Target, a bacterial DUF302 domain-containing protein: MSTSDPQTIPFDGVRLRYSSTKSFDELVNAVLNDVGREPVPIDDIGKLYPDWESYEHEVQSHVGPHGFMLFGSFNHGGWIAKAGIHRKVLRLVIGNPLIAITMISHDVTAGLFAPVELLLTEEENDTSALTYVVPSSLMVVEPNPPLLSAAQALDAKLAALAADVSGT

Starting minibinder, 81 residues: SEELRKELARLEAEREAVKQAQYPPMRKSMKAYLKLLPAGGKGPDAAENRRLQAKYFKELEAIYKEWQVVDAKVRAVRRKL

Here is the predicted structure of the unmutated complex.
């Protein structure tokens, strides 16, 4: 029996897709108005604020109305057009270390799914959609009810953001 | 020894079975939680969610305790190898 084989860890992931009557550009603007338009340089902030209390205070100043800040983006729509696929697709990386710590403190491997990603897509008839994977559907490996509870608190914050920006 | 390796394999299978038992109540907790999320607003906080889902969390806590017992036995046998 080989001990070098990878461990398989299956999970029952759940995606939520929020259809919106907003155009793609309107949906992007709504999200960026909430989480911020400029990526927060979170690693640099970590270097400048060496203790938890000062770090927490600085991080809080970047947090949007639903508890998130922007860390980065991937404009898939831009490069897939070179392959003949004409559809606006934007992946946003959003998060908050003050939320992530509530999960990572119970299992550091929760860090695989923090920060979270939102996928914004152009849809038919000048509409749009926002899709993400429900964090609590991904987080628990071994039994860990405190981790599940913290992940469901994150689910609530994401659902609130998604409903608000999509206009649903 | 062969006896310890056979016991470890048995215990590891038992630990895996207990781990798998969490998935039905965890799925029920997820389904119930999603029904608690109001349209356009945030859901219950962690303490209120636990209270509202007390049945499922009680079941999950029992599974967690059982898992911890089996996991401790796994670690004890591994120390002997």
């Amino acid at each position: 029996m080989s001990t070098s084989d990878p461990q398989t860890i299956p999970f029952d992931g759940v995606r939520l897709r929020y259809s919106s009557t907003k155009s793609f550009d309107e949906l992007v603007n709504a999200v960026l108005n909430d989480v911020g338009r400029e990526p927060v340089p979170i690693d640099d902030i970590g270097k400048l604020y060496p203790d938890w209390e000062s770090y927490e205070h600085e991080v809080q100043s970047h947090v949007g109305p639903h508890g998130f800040m922007l860390f980065g983006s991937f404009n898939h729509g831009g490069w897939i057009a070179k392959a003949g696929i004409h559809r606006k697709v934007l992946r946003l990386v959003i998060g908050n270390p003050l939320i992530a710590i509530t999960m990572i403190s119970h299992d550091v491997t929760a860090g695989l799914f923090a920060p979270v990603e939102l996928l914004l897509t152009e849809e038919e008839n000048d509409t749009s959609a926002l899709t993400y994977v429900v964090p609590s559907s991904l987080m628990v490996v071994e039994p860990n009810p405190p981790l599940l509870s913290a992940a469901q608190a994150l689910d609530a914050k994401l659902a609130a953001l998604a409903a608000d920006v999509s206009g649903t | 020894s062969e006896e310890l390796r056979k016991e470890l394999a048995r215990l590891e299978a038992e630990r895996e079975a207990v781990k798998q038992a969490q998935y039905p109540p965890m799925r029920k907790s997820m389904k119930a939680y999603l029904k608690l999320l109001p349209a356009g607003g945030k859901g219950p906080d962690a303490a209120e969610n636990r209270r509202l889902q007390a049945k499922y969390f009680k079941e999950l806590e029992a599974i967690y305790k059982e898992w911890q017992v089996v996991d401790a036995k796994v670690r004890a046998v591994r120390r002997k190898l």

The binder lays two helices across a site formed by the target's Val134 to Ala159 stretch, which includes a loop around Pro143 and the following helix, plus nearby Asp12 and Leu16. Every structure and reported effect here comes from computational prediction, with nothing measured. Each mutant edits the baseline, meaning the best binder so far.

## Mutant 1

Met30Lys replaces a helix 1 residue that packs on target Val134, Ser136 and Ser137. Predicted affinity rises, and this becomes the baseline.

The binder shifts, bringing Lys30 onto target Leu148. Binder Tyr23 and Met26 now reach target Pro143, and binder Leu37 reaches target Val134, while Arg27 loses its salt bridge to target Asp12. The gain may come from this reseating as much as from lysine itself.

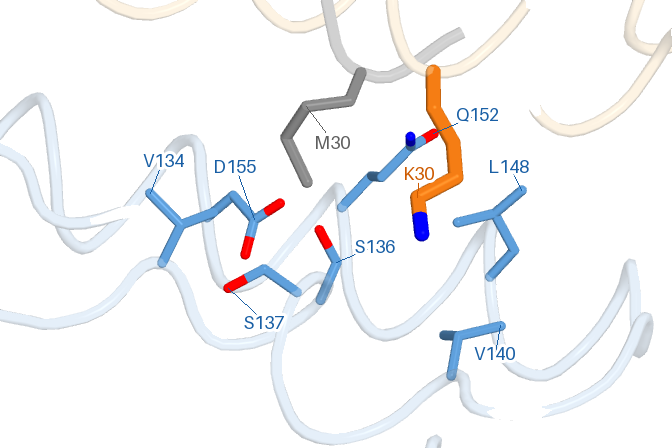
Met30Lys near target Val134, Ser136 and Leu148, with the old side chain gray, the new one orange and target residues blue. Dashes in these pictures mark polar contacts in a single prediction; the text counts only contacts that most of the models share.

## Mutant 2

In Ala21Lys + Tyr33Phe + Ile63Leu, only Tyr33 has steady contacts to lose: it packs on target Gln152 and Asp155 and hydrogen bonds to the Gln152 backbone. The mutant is expected to be a stronger binder, and all three edits carry forward.

Phe33 keeps the packing without the hydrogen bond, so the hydroxyl looks dispensable. Lys21 and Leu63 stay off the target, and no edit can be credited alone.

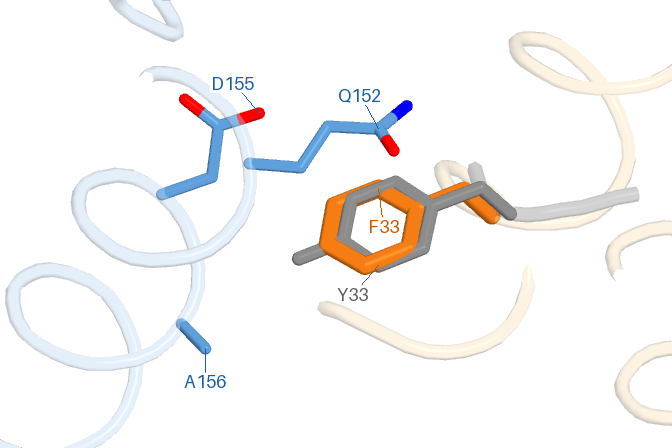
Tyr33Phe beside target Gln152, Asp155 and Ala156.

## Mutant 3

Lys6Ala alters a helix 1 position with no steady target contact. Predicted affinity holds about level, so the baseline stays. Alanine makes no contact either, which probably explains the indifference.

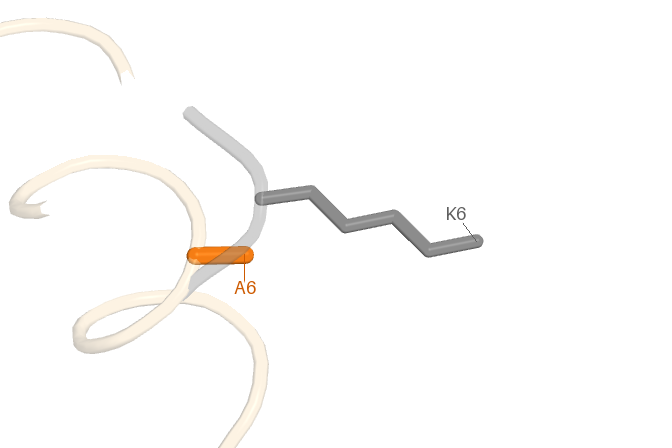
Lys6Ala, with no target residue close enough to draw.

## Mutant 4

Next is Lys30Glu + Leu37Ser + Glu61Gln. Lys30 packs on target Leu148 and hydrogen bonds to the Val140 backbone, Leu37 sits among target Leu16, Val134, Asp155 and Ala159, and Glu61 grazes target Pro145. The mutant scores far below the baseline.

Glu30 loses the hydrogen bond, Ser37 trades its packing for a bond to the Asp155 backbone, and Gln61 changes little. Lost hydrophobic contact and extra negative charge near an acidic surface are both plausible causes.

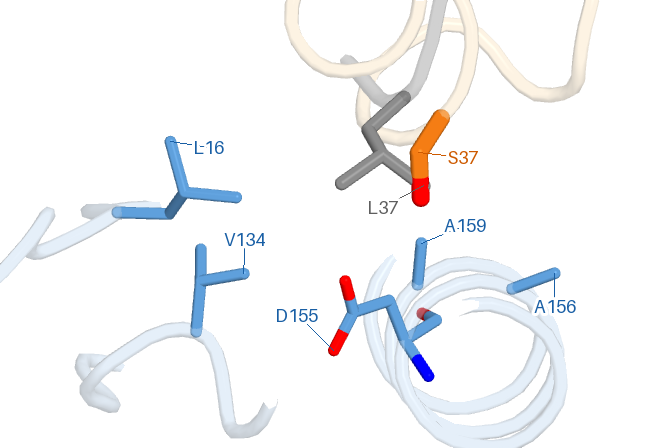
Leu37Ser among target Leu16, Val134, Asp155 and Ala159.

## Mutant 5

Leu37Ile + Phe57Tyr + Tyr64Phe changes the same leucine and two helix 2 aromatics: Phe57 on target Pro145 and Leu148, and Tyr64 on target Pro145 and Pro146. Predicted affinity falls.

Both rings keep their packing, and Tyr57 adds a hydrogen bond to the Pro145 backbone. Ile37 retains only Asp155, making its altered branching the leading suspect.

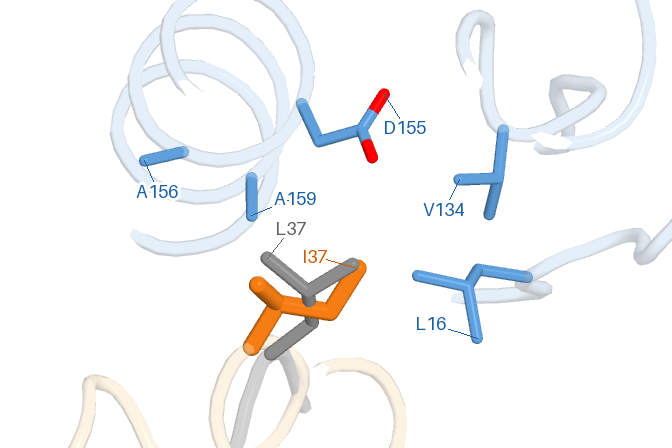
Leu37Ile with target Leu16, Val134 and Asp155.

## Mutant 6

Leu37Met alone tests the side chain lying against target Leu16, Val134, Asp155 and Ala159. The result is expected to be a weaker binder.

Met37 packs on target Asp155, Ala156 and Ala159 but leaves Leu16 and Val134, and binder Lys19 slips off target Pro143. Hydrophobicity is apparently not enough: leucine's forked tip seems to span the patch better.

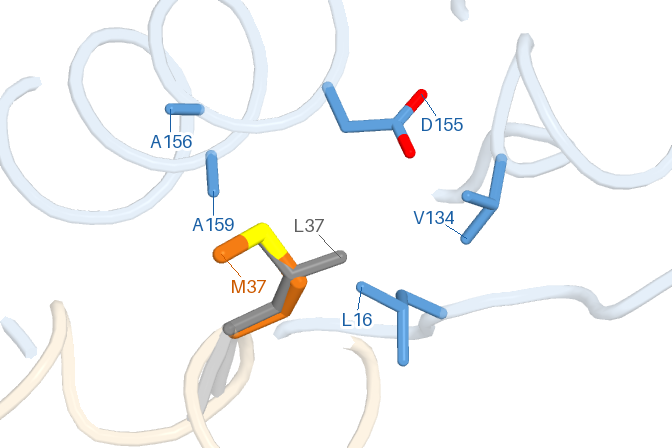
Leu37Met with target Leu16, Val134, Ala156 and Ala159.

## Mutant 7

Phe33Trp + Pro38Val edits the ring on target Gln152 and Asp155, along with a proline that skims target Leu16. This pair scores above the baseline and replaces it.

Trp33 keeps the old packing, adds target Ala156 and hydrogen bonds to Asp155, while Val38 still only skims Leu16. The indole's larger face and NH donor offer a likely explanation, though the valine could contribute.

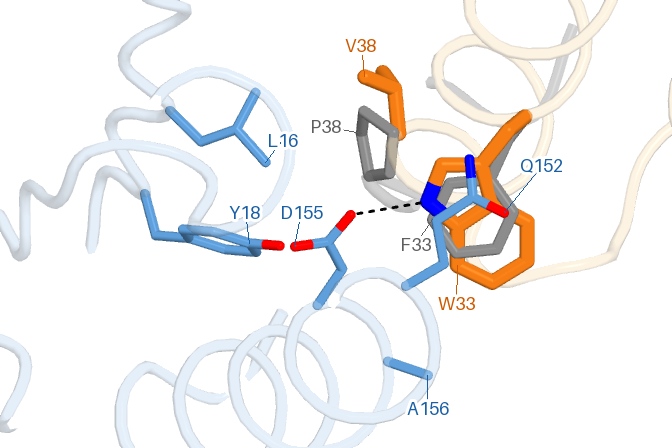
Phe33Trp + Pro38Val near target Leu16, Gln152, Asp155 and Ala156.

## Mutant 8

Tyr23Val + Trp33Gln + Tyr64Trp replaces the rings on target Pro143, on Gln152, Asp155 and Ala156, and on Pro145 and Pro146, respectively. Predicted affinity drops.

Val23 hardly reaches Pro143. Gln33 bonds to the Gln152 backbone but gives up Ala156 and the Asp155 hydrogen bond, and binder Leu37 loses target Val134 and Ala159. Trp64 keeps both prolines, so the cost probably lies in helix 1.

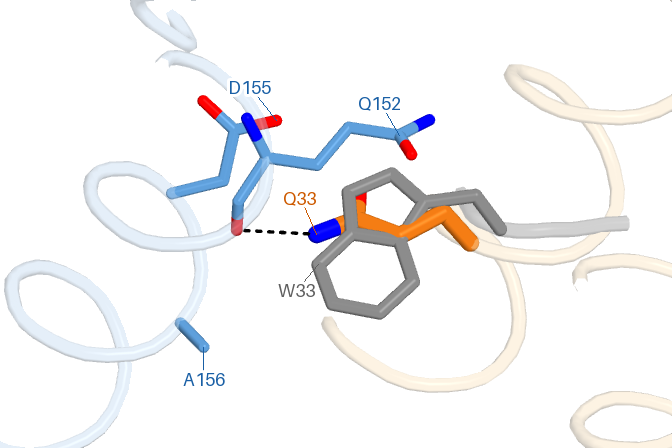
Trp33Gln beside target Gln152, Asp155 and Ala156.

## Mutant 9

Lys19Arg + Leu37Val + Phe57Tyr alters a salt bridge to target Glu142, the leucine on the Leu16 and Val134 patch, and the ring on target Pro145 and Leu148. The combination scores below the baseline.

Arg19 loses the bridge, and the shorter Val37 makes only glancing contacts. Either could outweigh Tyr57's hydrogen bond to the Pro145 backbone and its added packing on target Ser149.

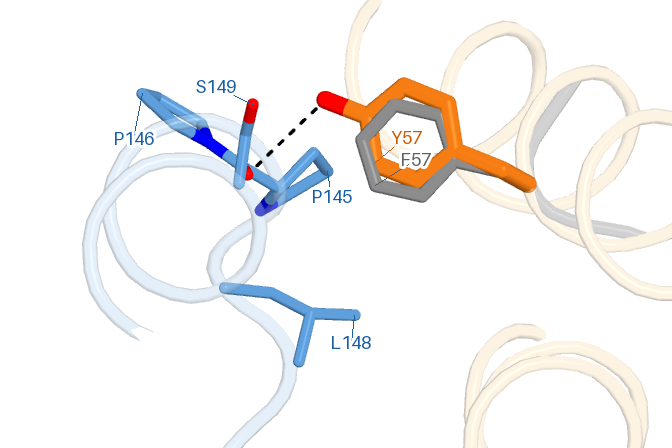
Phe57Tyr near target Pro145, Leu148 and Ser149.

## Mutant 10

With Leu37Thr, the leucine's packing on target Leu16, Val134, Asp155 and Ala159 is again tested alone. Predicted affinity falls.

Thr37 merely brushes Leu16 and Ala159. It is probably too short and polar to cover this largely hydrophobic patch.

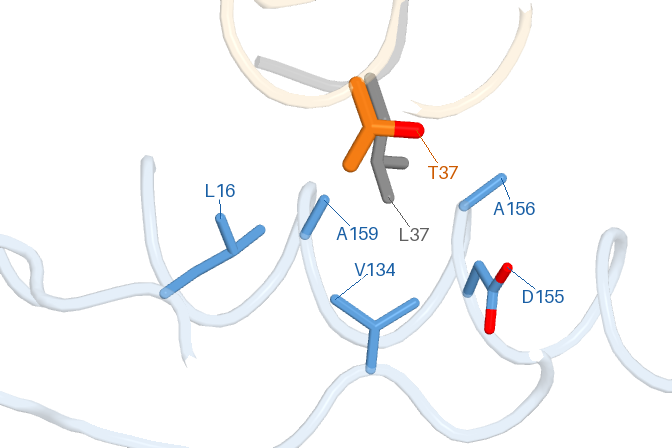
Leu37Thr among target Leu16, Val134, Asp155 and Ala159.

## Mutant 11

Gln53Lys + Phe57Leu + Tyr64Gln changes helix 2, where Gln53 grazes target Gln152 and the two rings flank target Pro145. A weaker binder is expected.

Lys53 also just grazes Gln152. Leu57 leaves Pro145 and touches target Leu148 and Ser149 only lightly, while Gln64 loses target Pro146. Aromatic faces stack well on proline, so their removal is the likely cost.

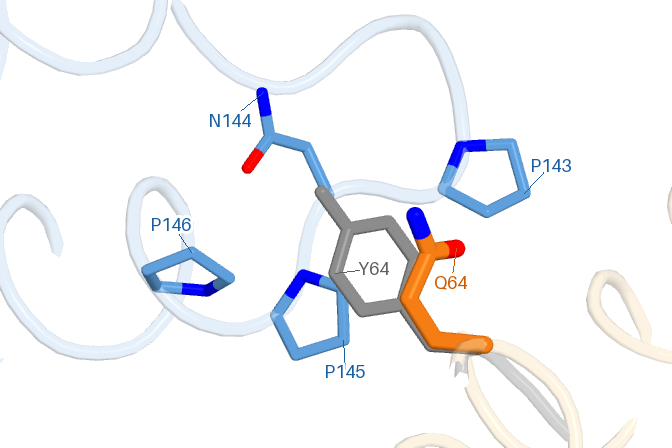
Tyr64Gln beside target Pro143, Asn144, Pro145 and Pro146.

## Mutant 12

In Gln22Asp + Tyr23Leu + Glu61Ala, the first two original residues pack on target Pro143 and the third on Pro145. Predicted affinity falls sharply.

Asp22 stays on Pro143, but Leu23 loses steady contact and Ala61 scarcely reaches Pro145. Binder Lys19 loses its salt bridge, and Met26 leaves target Glu142 and Pro143. Removing a ring while adding an acid near Glu142 may loosen the hold on this loop.

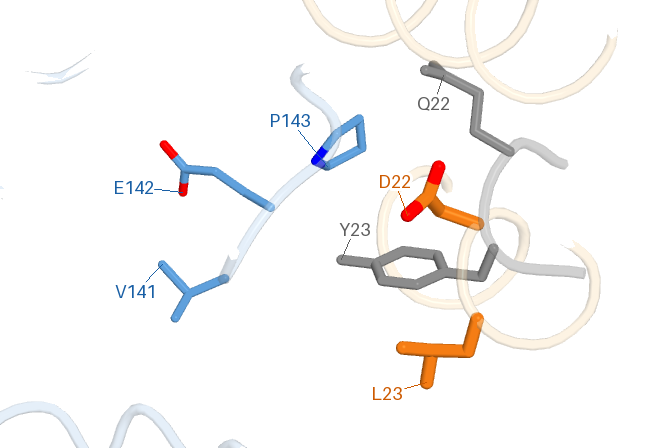
Tyr23Leu + Gln22Asp near target Val141, Glu142 and Pro143.

## Mutant 13

Met26Arg replaces a helix 1 side chain packed on target Glu142 and Pro143. It scores below the baseline.

Arg26 keeps Pro143 and hydrogen bonds to the target's Val140 and Val141 backbone, and binder Tyr23 gains a bond to Glu142. However, positions 19 and 26 stop packing on Glu142, and binder Glu61 leaves target Pro145. The new bonds may not repay the lost packing and the cost of partly burying a charge.

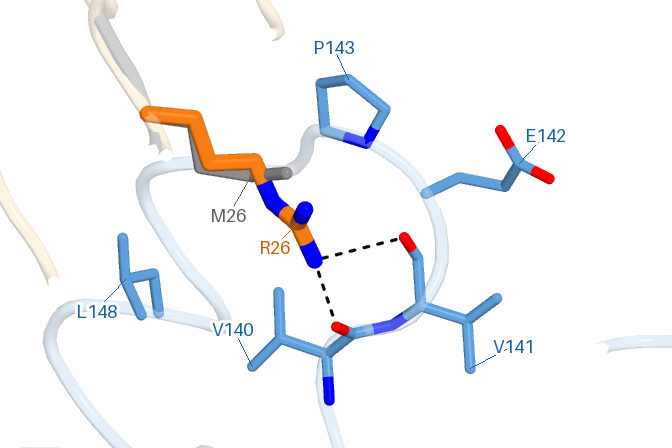
Met26Arg along target Val140, Val141, Glu142 and Pro143.

## Mutant 14

Leu34Met + Leu37Gly + Glu61Leu edits residues resting on target Val14, the Leu16 and Val134 patch, and Pro145, respectively. This is expected to be a much weaker binder.

Met34 keeps Val14 and adds Val134, and Leu61 keeps Pro145. Gly37 has no steady contact and could also destabilize the helix, making it the likeliest cause.

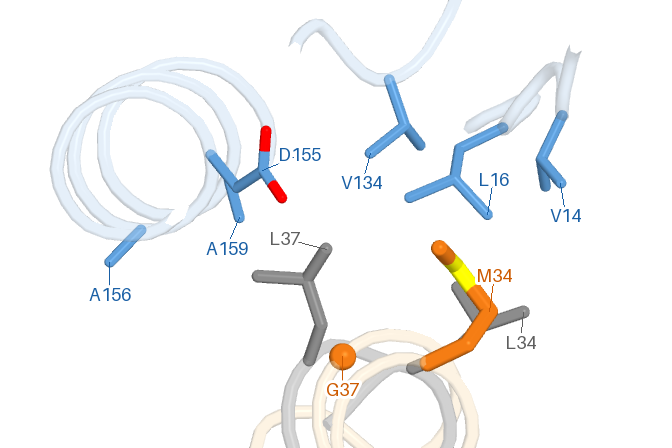
Leu37Gly + Leu34Met near target Val14, Leu16 and Val134.

## Mutant 15

Gln22Ile + Lys30Arg changes the residues packed on target Pro143 and Leu148. Predicted affinity is essentially unchanged, and the baseline is kept.

Both contacts survive, and Arg30 adds hydrogen bonds to the target's Ser136 and Val140 backbone. Binder Lys19 and Met26 stop packing on target Glu142, so gains and losses may cancel.

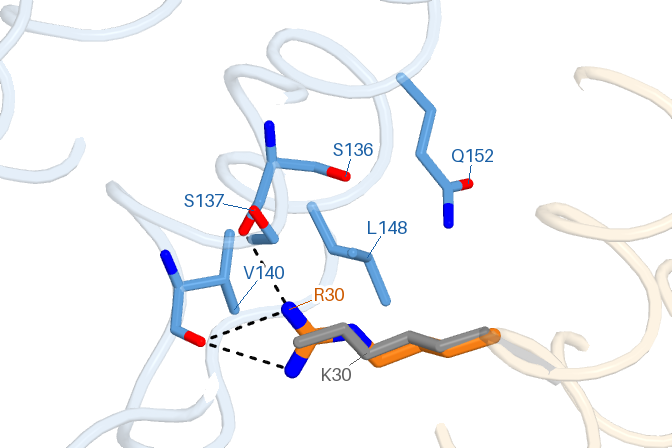
Lys30Arg near target Ser136, Val140 and Leu148.

## Mutant 16

Lys55Met affects a helix 2 residue without steady target contact. It scores on a par with the baseline and is not carried forward. Methionine also stays clear of the target, so it presumably has little to offer there.

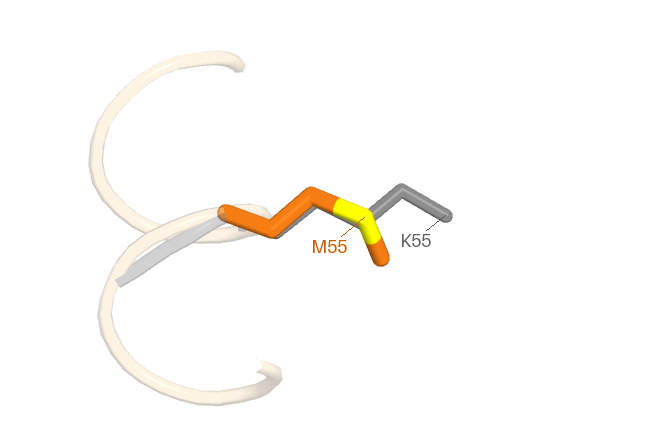
Lys55Met, with no target residue near enough to show.

## Mutant 17

Met26Asp + Lys30Arg + Tyr64Arg replaces side chains on target Glu142 and Pro143, on Leu148, and on Pro145 and Pro146, respectively. Predicted affinity falls steeply.

Asp26 loses steady contact, and Arg30 only brushes target Asp12 and Ser137. Arg64 hydrogen bonds to target Asn144 but leaves Pro146. Since Arg30 is tolerated in mutant 15, suspicion falls on the short acid near Glu142 and the missing ring.

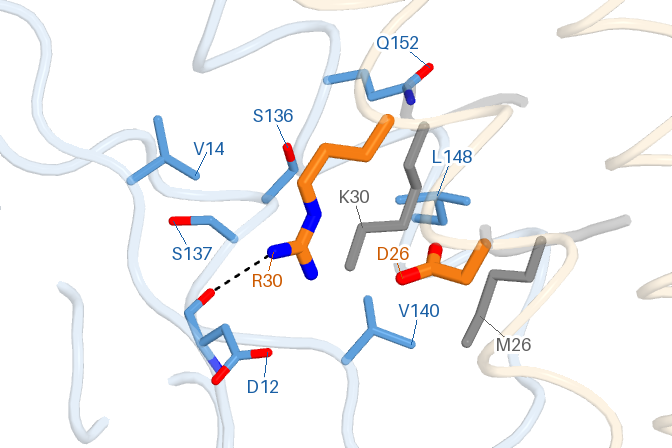
Lys30Arg + Met26Asp near target Asp12, Ser137, Val140 and Leu148.

## What the predictions favor

The best design is mutant 7, which carries Ala21Lys + Met30Lys + Tyr33Trp + Pro38Val + Ile63Leu. It scores far above the start, and its interface is predicted with confidence.

Final sequence: SEELRKELARLEAEREAVKQKQYPPMRKSKKAWLKLLVAGGKGPDAAENRRLQAKYFKELEALYKEWQVVDAKVRAVRRKL

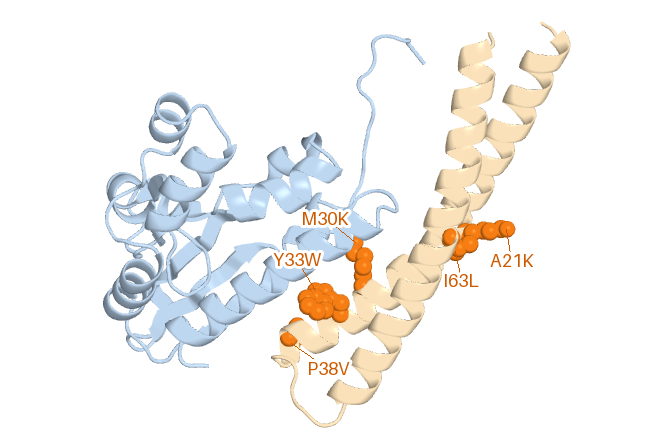
The final complex, with the target pale blue, the binder pale orange and side chains that differ from the start as orange spheres.

The predictions favor leucine at binder position 37, spanning target Leu16, Val134, Asp155 and Ala159, and methionine at 26, against target Glu142 and Pro143. Single edits support both. Position 30 suits a long, positive side chain by target Leu148, with lysine better supported than arginine.

Combined edits point to tryptophan at 33, covering the target helix and bonding to Asp155, and to aromatic rings at 23, 57 and 64 against the target's prolines. Binder Lys19 supplies a salt bridge to target Glu142.

Avoid shortening or reshaping Leu37, removing those rings, or trading packing for hydrogen bonds. Acids at binder positions 22, 26 and 30 each appear in a large predicted loss, though always alongside other edits. The edits at 6 and 55, away from the target, make little predicted difference.